# Fitting an antibody to the helices of an anti-sigma factor

The starting design was an antibody Fv set against a helical surface of an anti-sigma factor from a Chitinophagales bacterium. Nothing here was measured in a lab: the structures were predicted, and each effect was judged from the computed interface.

Target: MTKTITQDNLIRYIYNELSAEEASLIEEALKADWESKELYEQLLDSKSQLDKVALQPKKILIDTILAYSRDTAPMEHSL

Starting design: VH: EVQLEQSGAELMKPGASVKISCKATGYDFSRTFMEWIKQRPGHSLEWIGEIFALIGLIYYNEKVKGKVTFTADASSNTAYMQLSSLTSEDSAVYYCARLNSGLDYWGQGTTLTVSS VL: DIELTQSPATLSVTPGDSVSLSCRASQSVGNRLHWYQQKSHESPRLLIKYTSQSVSGIPSRFSGSGSGTDFTLSINSVETEDFGVYFCQQGLQNPVTFGGGTKLDIK

Predicted starting complex, target first:
């Protein structure tokens, strides 16, 4: 869905886990959709907080963010 | 304390180019969208475009395609807007503003006067 | 593009009056409507975000309401410092657009 960006897809984009085609779709949505920009900024801030703690394996960080996002993101994402 | 400080007023001749700066303090400007806005005397606000410096994302209003170029310097926490091939229609006050639940902080504005 | 039409263009009032400024969108913007105040020789200042949400440092006499296509900025008991121009702005999609403004003048 070109107008719907999931929090999961944005997190994977931030960690360079998407294909080039998927990343291009995210970037296009960020240009066109003000809500997506705000969500992206919010997620970058969350990553910055995680980067300040002790170094963790990348997979563990990604899994932690995804788990946290499932617990809180559906309500905040819909805002 | 968040602050956006813009470069000073410019008096330019037609056909020239000018570069307006917007220096952010109190936050990392590269992790938010920076908006650029034009206001001609007696007119409303006109959106020029935006830059997200961290990933190099830039979007221009179609009305200014080919007129405007955005750049940024992360080391100085400064965004730039260059206007080319100046005409009298470019005479305006130009603002930078941060996107964060609306445009929550604005620069003081840069007055550009293009006179023949 | 989403057009925003503000009315009236100018509103003359006496300090102490309560006023309402209208902003109408050409298509629904949900609650993604923000209000700004611009005093003479100053940059705009964010007053109300997301239709009705308060902004830190803004007097409580400013409030917003509406949804979809019809929005209102209300100023309860206007003060002399409130005179200036008020703009609405849609934050739904690019290109970002502003209303033409309502000038609030002293009577």
């Amino acid at each position: 869905m070109t107008k719907t960006i999931t929090q999961d897809n944005l997190i994977r984009y931030i960690y360079n886990e998407l294909s080039a085609e998927e990343a291009s779709l995210i970037e296009e949505a960020l240009k066109a959709d003000w809500e997506s920009k705000e969500l992206y900024e919010q997620l970058l801030d969350s990553k910055s907080q995680l980067d300040k703690v002790a170094l963790q394996p990348k997979k563990i960080l990604i899994d932690t963010i995804l788990a946290y996002s499932r617990d809180t993101a559906p309500m905040e994402h819909s805002l | 304390e968040v602050q956006l400080e813009q470069s000073g007023a410019e008096l330019m001749k037609p056909g020239a180019s000018v570069k307006i700066s917007c220096k952010a303090t109190g936050y990392d400007f590269s992790r938010t969208f920076m908006e650029w806005i034009k206001q001609r005397p007696g007119h409303s606000l006109e959106w020029i475009g935006e830059i997200f410096a961290l990933i190099g994302l830039i979007y221009y209003n179609e009305k200014v395609k080919g007129k405007v170029t955005f750049t940024a310097d992360a080391s100085s926490n400064t965004a730039y807007m260059q206007l080319s091939s100046l005409t009298s229609e470019d005479s305006a006050v130009y603002y930078c503003a941060r996107l964060n639940s609306g445009l929550d902080y604005w620069g003081q504005g840069t007055t550009l006067t293009v006179s023949s | 593009d989403i057009e925003l039409t503000q009315s009236p263009a100018t509103l003359s009032v006496t300090p102490g009056d309560s006023v309402s400024l209208s902003c109408r969108a050409s298509q629904s913007v949900g609650n993604r409507l923000h209000w700004y105040q611009q005093k003479s020789h100053e940059s705009p200042r964010l007053l109300i975000k997301y239709t009705s949400q308060s902004v830190s440092g803004i007097p409580s006499r400013f409030s917003g309401s509406g949804s979809g296509t019809d929005f209102t900025l209300s100023i309860n008991s206007v003060e002399t410092e409130d005179f200036g121009v008020y703009f609405c702005q849609q934050g739904l999609q690019n290109p970002v657009t502003f209303g033409g403004g309502t000038k609030l003048d002293i009577k």

Antibody residues carry HC or LC, for heavy or light chain, and are numbered sequentially along each chain. Unlabelled residues are the target's.

At the outset, Trp34 lay among side chains from both CDR3 loops. HC Phe33 rested on Lys37 and Glu41, while CDR-H2 covered Tyr13, Leu30, Lys31, Tyr40 and Leu44. Salt bridges joined HC Glu50 to Lys37 and LC Arg32 to Glu35. Each trial was built on, and compared with, the best design so far, which we'll call the template.

## Trial 1: CDR-L3

Changing LC asparagine 94 to threonine was predicted to be tolerated. Threonine, also small and polar, kept the hydrogen bond to the Lys31 backbone and added a backbone-to-backbone bond with Ala32. The template stayed as it was.

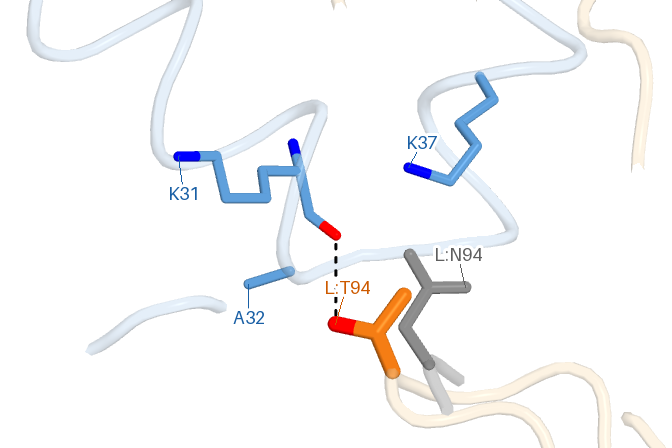
LC asparagine 94 to threonine near Lys31 and Ala32, with the old side chain gray, the new one orange and target residues blue. Each close-up shows one of several predicted models, with close polar atoms joined by dashes; only those that persist from model to model count as bonds in the text.

## Trial 2: CDR-H2

With HC leucine 57 to phenylalanine, the design was expected to be a weaker binder. Leucine had nestled against Leu30 and Lys31. The variant could not be placed reliably, so we can only suspect that a rigid ring fitted poorly.

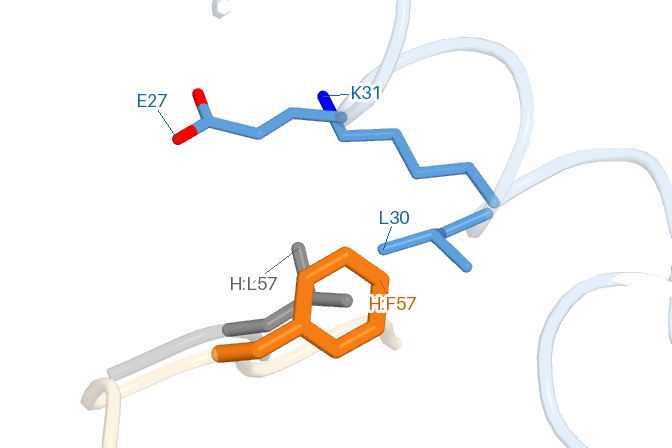
HC leucine 57 to phenylalanine, with Glu27, Leu30 and Lys31.

## Trial 3: CDR-H1 and CDR-H2

Together, HC phenylalanine 33 to threonine and HC phenylalanine 52 to tryptophan were predicted to be damaging. The original rings had covered Lys37 and Glu41, and Tyr40 and Leu44, respectively. Shrinking one or enlarging the other could have spoiled that fit, but no trustworthy pose emerged.

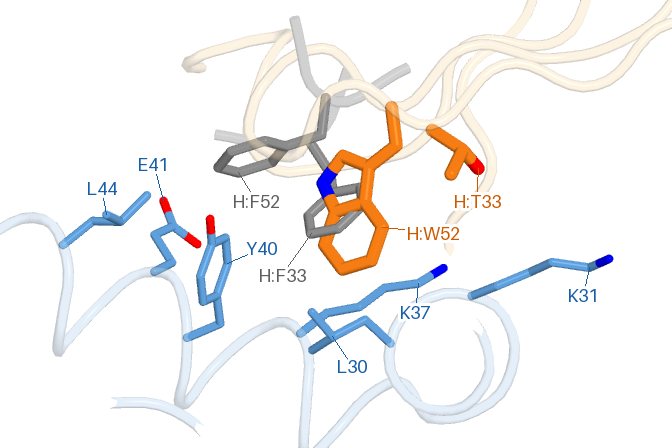
HC phenylalanine 33 to threonine and HC phenylalanine 52 to tryptophan, with Lys37, Tyr40, Glu41 and Leu44.

## Trial 4: CDR-H2

For HC leucine 57 to arginine, the expectation was a weaker binder. The pose was again uncertain. Since both a ring and a long charged chain fared worse, the patch at Leu30 and Lys31 may prefer something compact and aliphatic.

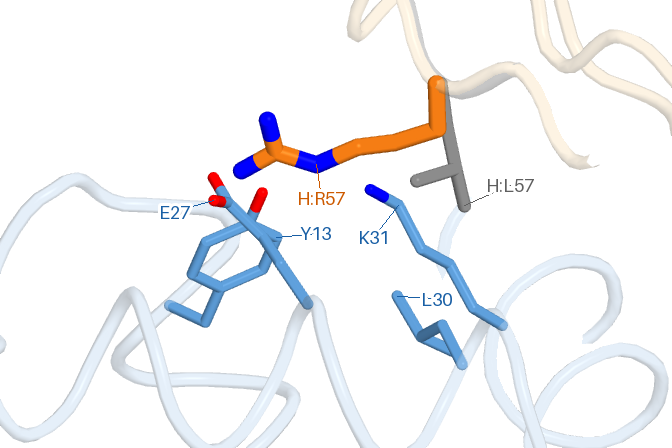
HC leucine 57 to arginine, overlaid on the earlier pose near Leu30 and Lys31.

## Trial 5: CDR-L3

Pairing LC glycine 91 to methionine with LC asparagine 94 to threonine was predicted to be tolerated. Methionine lay against Trp34, which glycine had only grazed, and threonine hydrogen-bonded to Trp34 and the Lys31 backbone. Framework HC Trp47 reached Trp34 as HC Leu103 let go, perhaps an even trade. Neither replacement was kept.

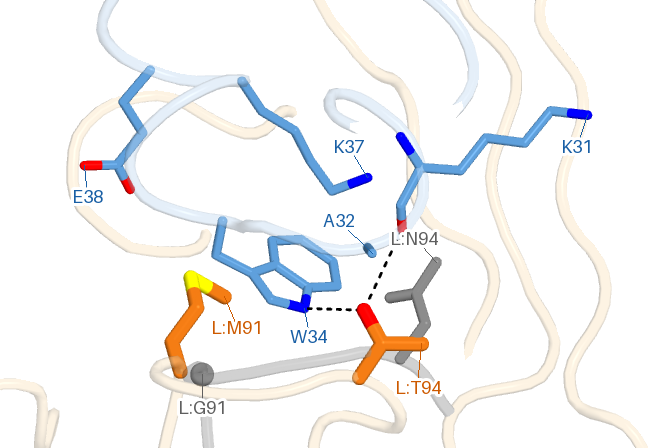
LC glycine 91 to methionine and LC asparagine 94 to threonine, with Lys31 and Trp34.

## Trial 6: CDR-H3

HC leucine 103 to isoleucine made no appreciable predicted difference and was set aside. Both isomers gave Trp34 a hydrophobic neighbour. Elsewhere, HC Tyr59 bonded to the Glu27 backbone and LC Asn94 leaned on Lys31, while HC Leu57 lost its contacts.

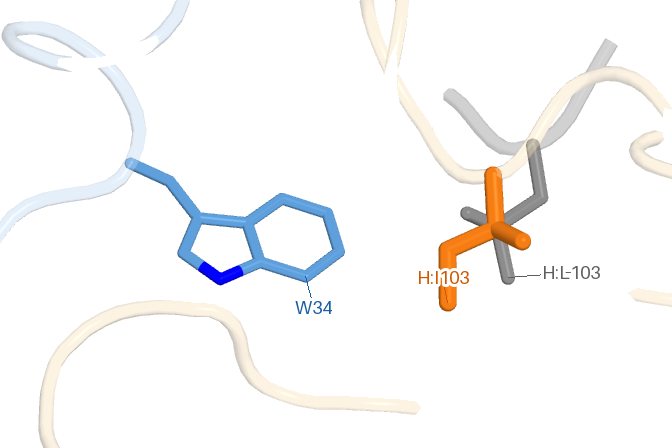
HC leucine 103 to isoleucine, beside Trp34.

## Trial 7: CDR-H3

Changing HC serine 101 to threonine was predicted to be advantageous, and this became the template. Serine had brushed Glu38, and threonine only brushed Glu38 and Gln42. LC Asn94 gained a hydrogen bond to Lys37, but some packing on Leu30 and Glu35 disappeared. These contacts don't clearly explain the gain.

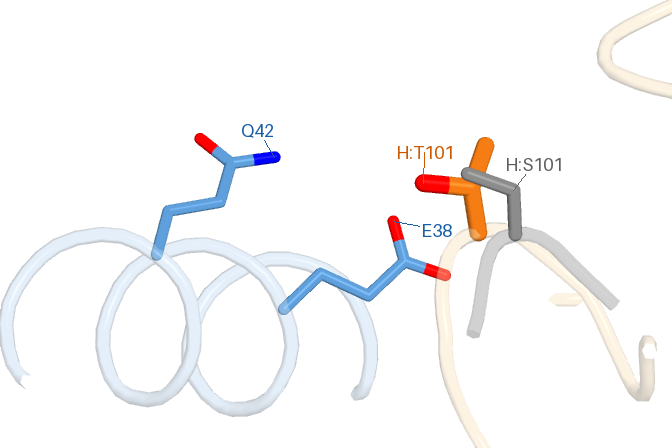
HC serine 101 to threonine, with Glu38 and Gln42.

## Trial 8: CDR-H3

HC asparagine 100 to arginine gave what was expected to be a stronger binder, and it was carried forward. Asparagine had hardly reached Glu41, whereas arginine formed salt bridges with Glu41 and Asp45. Its length and positive charge probably suited these acids, neighbours one helical turn apart, enough to outweigh losing the bond between LC Asn94 and Lys37.

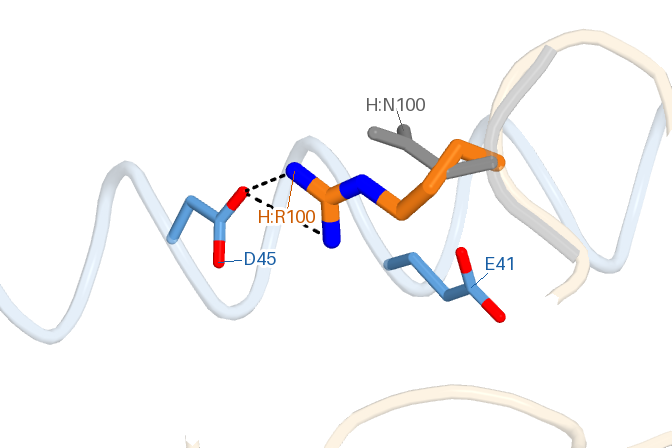
HC asparagine 100 to arginine, with Glu41 and Asp45.

## Trial 9: CDR-H3 and CDR-L3

With HC glycine 102 to arginine and LC glycine 91 to methionine, the design was expected to be a much stronger binder. Both entered the template.

Each glycine had made only a glancing contact. Now arginine formed salt bridges with Glu35 and Glu38 and hydrogen-bonded to the Trp34 backbone. Methionine and HC Trp47 pressed against Trp34, taking over from HC Leu103 and LC Gln89, and LC Tyr50 gained a bond to Glu35. Charge pairing and hydrophobic packing could both have helped, but neither replacement was tried alone.

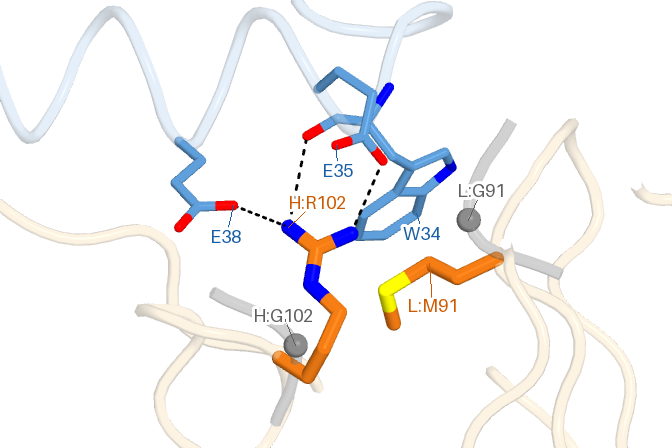
HC glycine 102 to arginine and LC glycine 91 to methionine, with Trp34, Glu35 and Glu38.

## Trial 10: CDR-H3 and CDR-L1

HC leucine 99 to phenylalanine, combined with LC arginine 32 to tyrosine, was predicted to be tolerated. Phenylalanine kept leucine's contacts with Trp34 and Lys37 and extended to Glu38. Tyrosine still lay against Glu35 but could form no salt bridge, and HC Arg100 lost its bridge to Glu41. The template was unchanged.

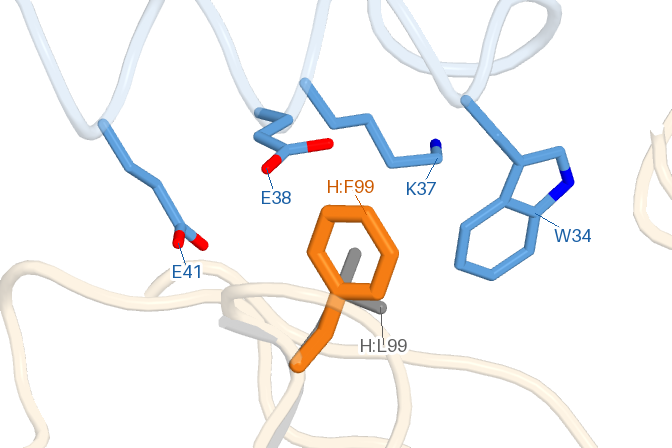
HC leucine 99 to phenylalanine and LC arginine 32 to tyrosine, with Trp34, Lys37 and Glu38.

## Trial 11: CDR-L3

On the current template, LC asparagine 94 to threonine was predicted to be damaging. Asparagine now bonded to both Trp34 and the Lys31 backbone. Threonine held only Trp34, and HC Leu57 also left Lys31. In the earlier trials threonine had kept that backbone bond, which may explain why the same replacement was harmless then.

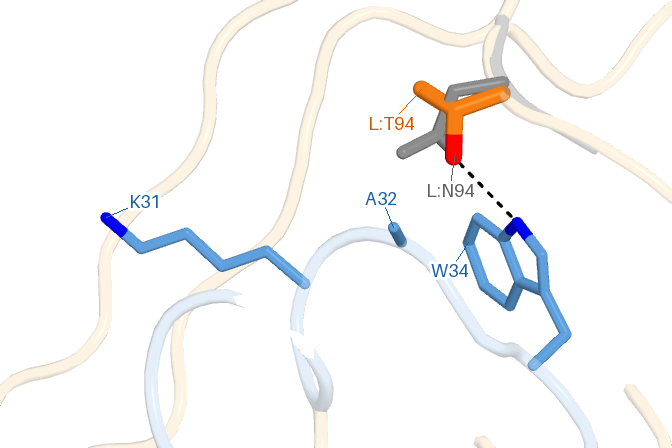
LC asparagine 94 to threonine, with Lys31, Ala32 and Trp34.

## Trial 12: CDR-L1

Alone, LC arginine 32 to tyrosine was predicted to be neutral and was not adopted. Packing against Glu35 survived while the salt bridge went. Perhaps the bridge was dispensable because HC Arg102 already paired with that acid.

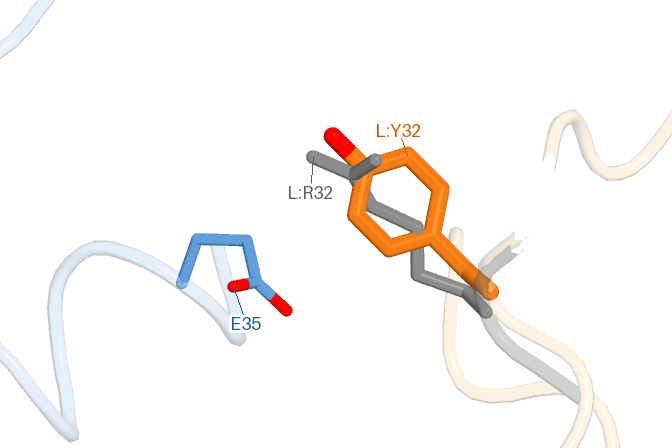
LC arginine 32 to tyrosine, beside Glu35.

## Trial 13: CDR-H1 and CDR-H3

HC phenylalanine 33 to tyrosine plus HC arginine 100 to serine yielded what was expected to be a far weaker binder. Tyrosine kept the ring's contacts and added a bond to the Leu30 backbone, but serine gave up the salt bridges to Glu41 and Asp45. HC Trp47 and HC Leu99 also left Trp34, and a new bridge from LC Arg32 to Glu38 did not compensate. Losing arginine would fit trial 8, though the tyrosine may share the blame.

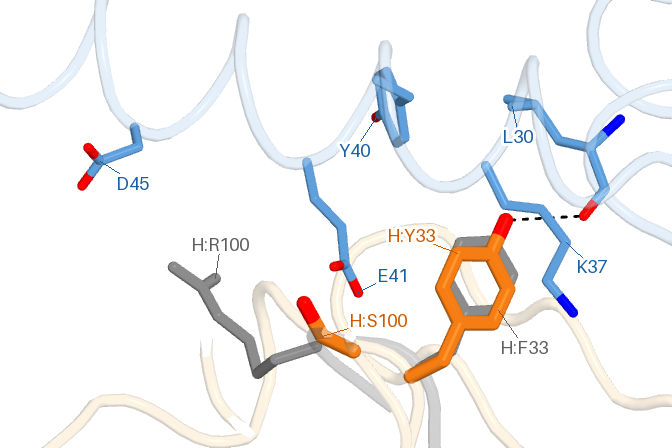
HC phenylalanine 33 to tyrosine and HC arginine 100 to serine, with Leu30, Lys37, Glu41 and Asp45.

## Trial 14: CDR-L3

LC methionine 91 to arginine was predicted to be severely damaging. Methionine had sat against Trp34, and the variant had no dependable pose. A plausible reading is that the largely nonpolar surroundings of that ring could not accommodate a charge.

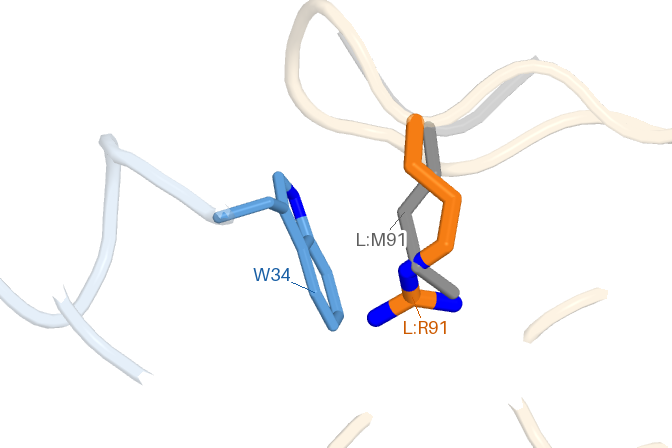
LC methionine 91 to arginine, overlaid on the earlier pose beside Trp34.

## Trial 15: CDR-H3

By itself, HC leucine 99 to phenylalanine was predicted to be tolerated. The ring again touched Glu38 as well as Trp34 and Lys37. There seemed to be room for bulk but no reward, and leucine stayed.

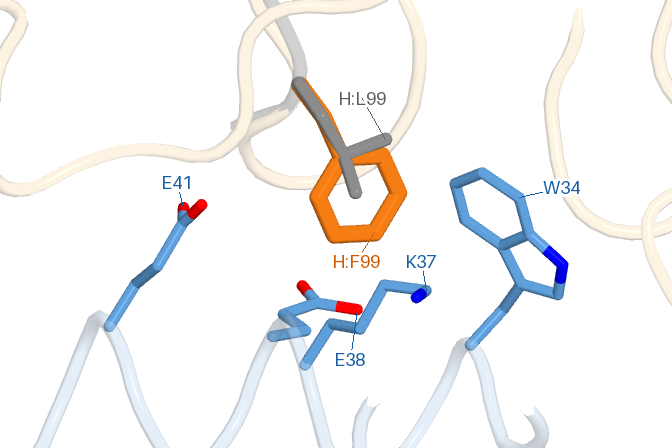
HC leucine 99 to phenylalanine, with Trp34, Lys37 and Glu38.

## Trial 16: CDR-L2

After LC tyrosine 50 to phenylalanine, the design was expected to be a much weaker binder. Removing just the hydroxyl erased hydrogen bonds to Glu35 and Glu38. The ring also left Glu35, and HC Arg102 lost its bridge there, suggesting that tyrosine had helped organize this whole polar network.

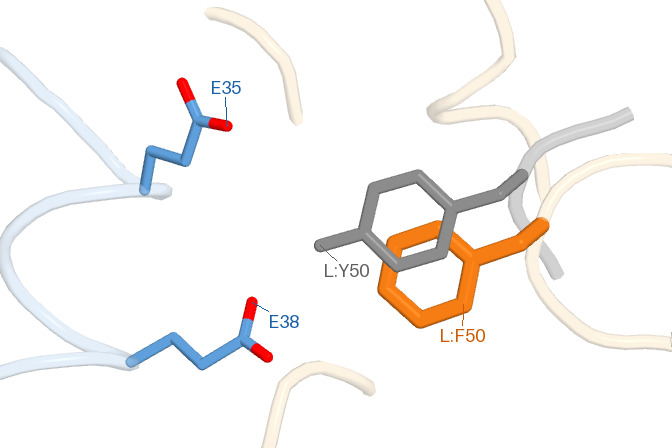
LC tyrosine 50 to phenylalanine, with Glu35 and Glu38.

## Trial 17: CDR-H2

For HC isoleucine 55 to arginine, the prediction was severe damage. Isoleucine had rested on Tyr13 and Tyr40. Arginine instead found a salt bridge with Glu27, the antibody shifted, and HC Thr32 and HC Phe33 lost Glu41. The new charge pair apparently could not make up for the original fit.

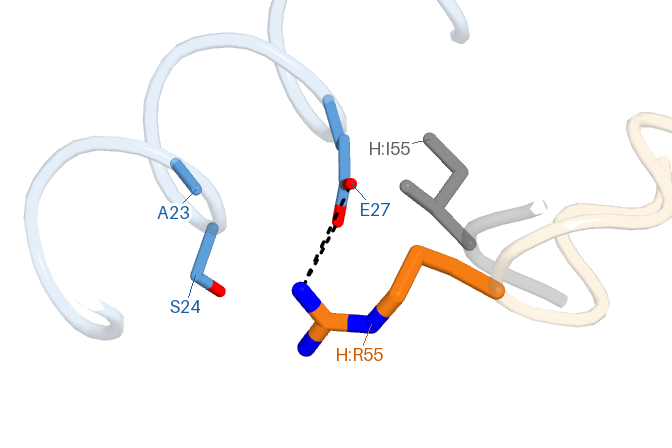
HC isoleucine 55 to arginine near Ser24 and Glu27, with the old binder overlaid on the new pose.

## What this target asked for

The best design came from trial 9 and carried HC Arg100, HC Thr101, HC Arg102 and LC Met91. Its modelled interface was confident, and it was expected to be a far stronger binder than the start.

Final design: VH: EVQLEQSGAELMKPGASVKISCKATGYDFSRTFMEWIKQRPGHSLEWIGEIFALIGLIYYNEKVKGKVTFTADASSNTAYMQLSSLTSEDSAVYYCARLRTRLDYWGQGTTLTVSS VL: DIELTQSPATLSVTPGDSVSLSCRASQSVGNRLHWYQQKSHESPRLLIKYTSQSVSGIPSRFSGSGSGTDFTLSINSVETEDFGVYFCQQMLQNPVTFGGGTKLDIK

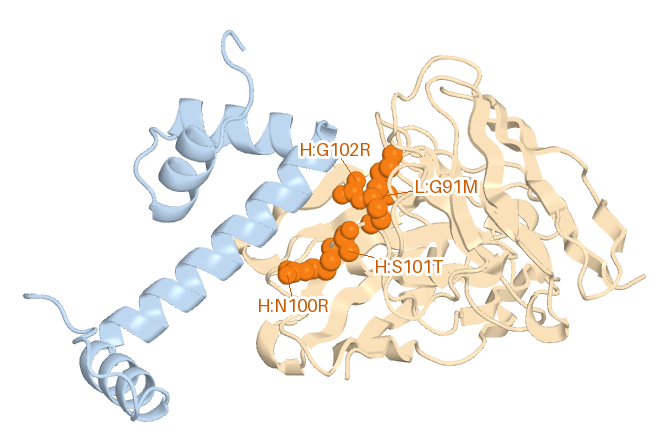
The final complex, with the target pale blue, the binder pale orange and the changed side chains as orange spheres.

The predictions favored long, positive side chains facing the target's acids: HC Arg100 at Glu41 and Asp45, and HC Arg102 at Glu35 and Glu38, supported by the hydroxyl of LC Tyr50. Around Trp34 they favored hydrophobic neighbours, such as LC Met91 and leucine or phenylalanine at HC 99, with LC Asn94 holding the Lys31 backbone. Threonine was preferred at HC 101, for unclear reasons.

They also favored keeping HC Ile55 and HC Leu57 aliphatic, and disfavored the paired changes that disturbed HC Phe33 and its neighbours. Above all, they argued against removing the LC Tyr50 hydroxyl or putting arginine where a hydrophobic side chain already fitted. Positive charge appeared useful where it reached the acids while leaving that packing in place.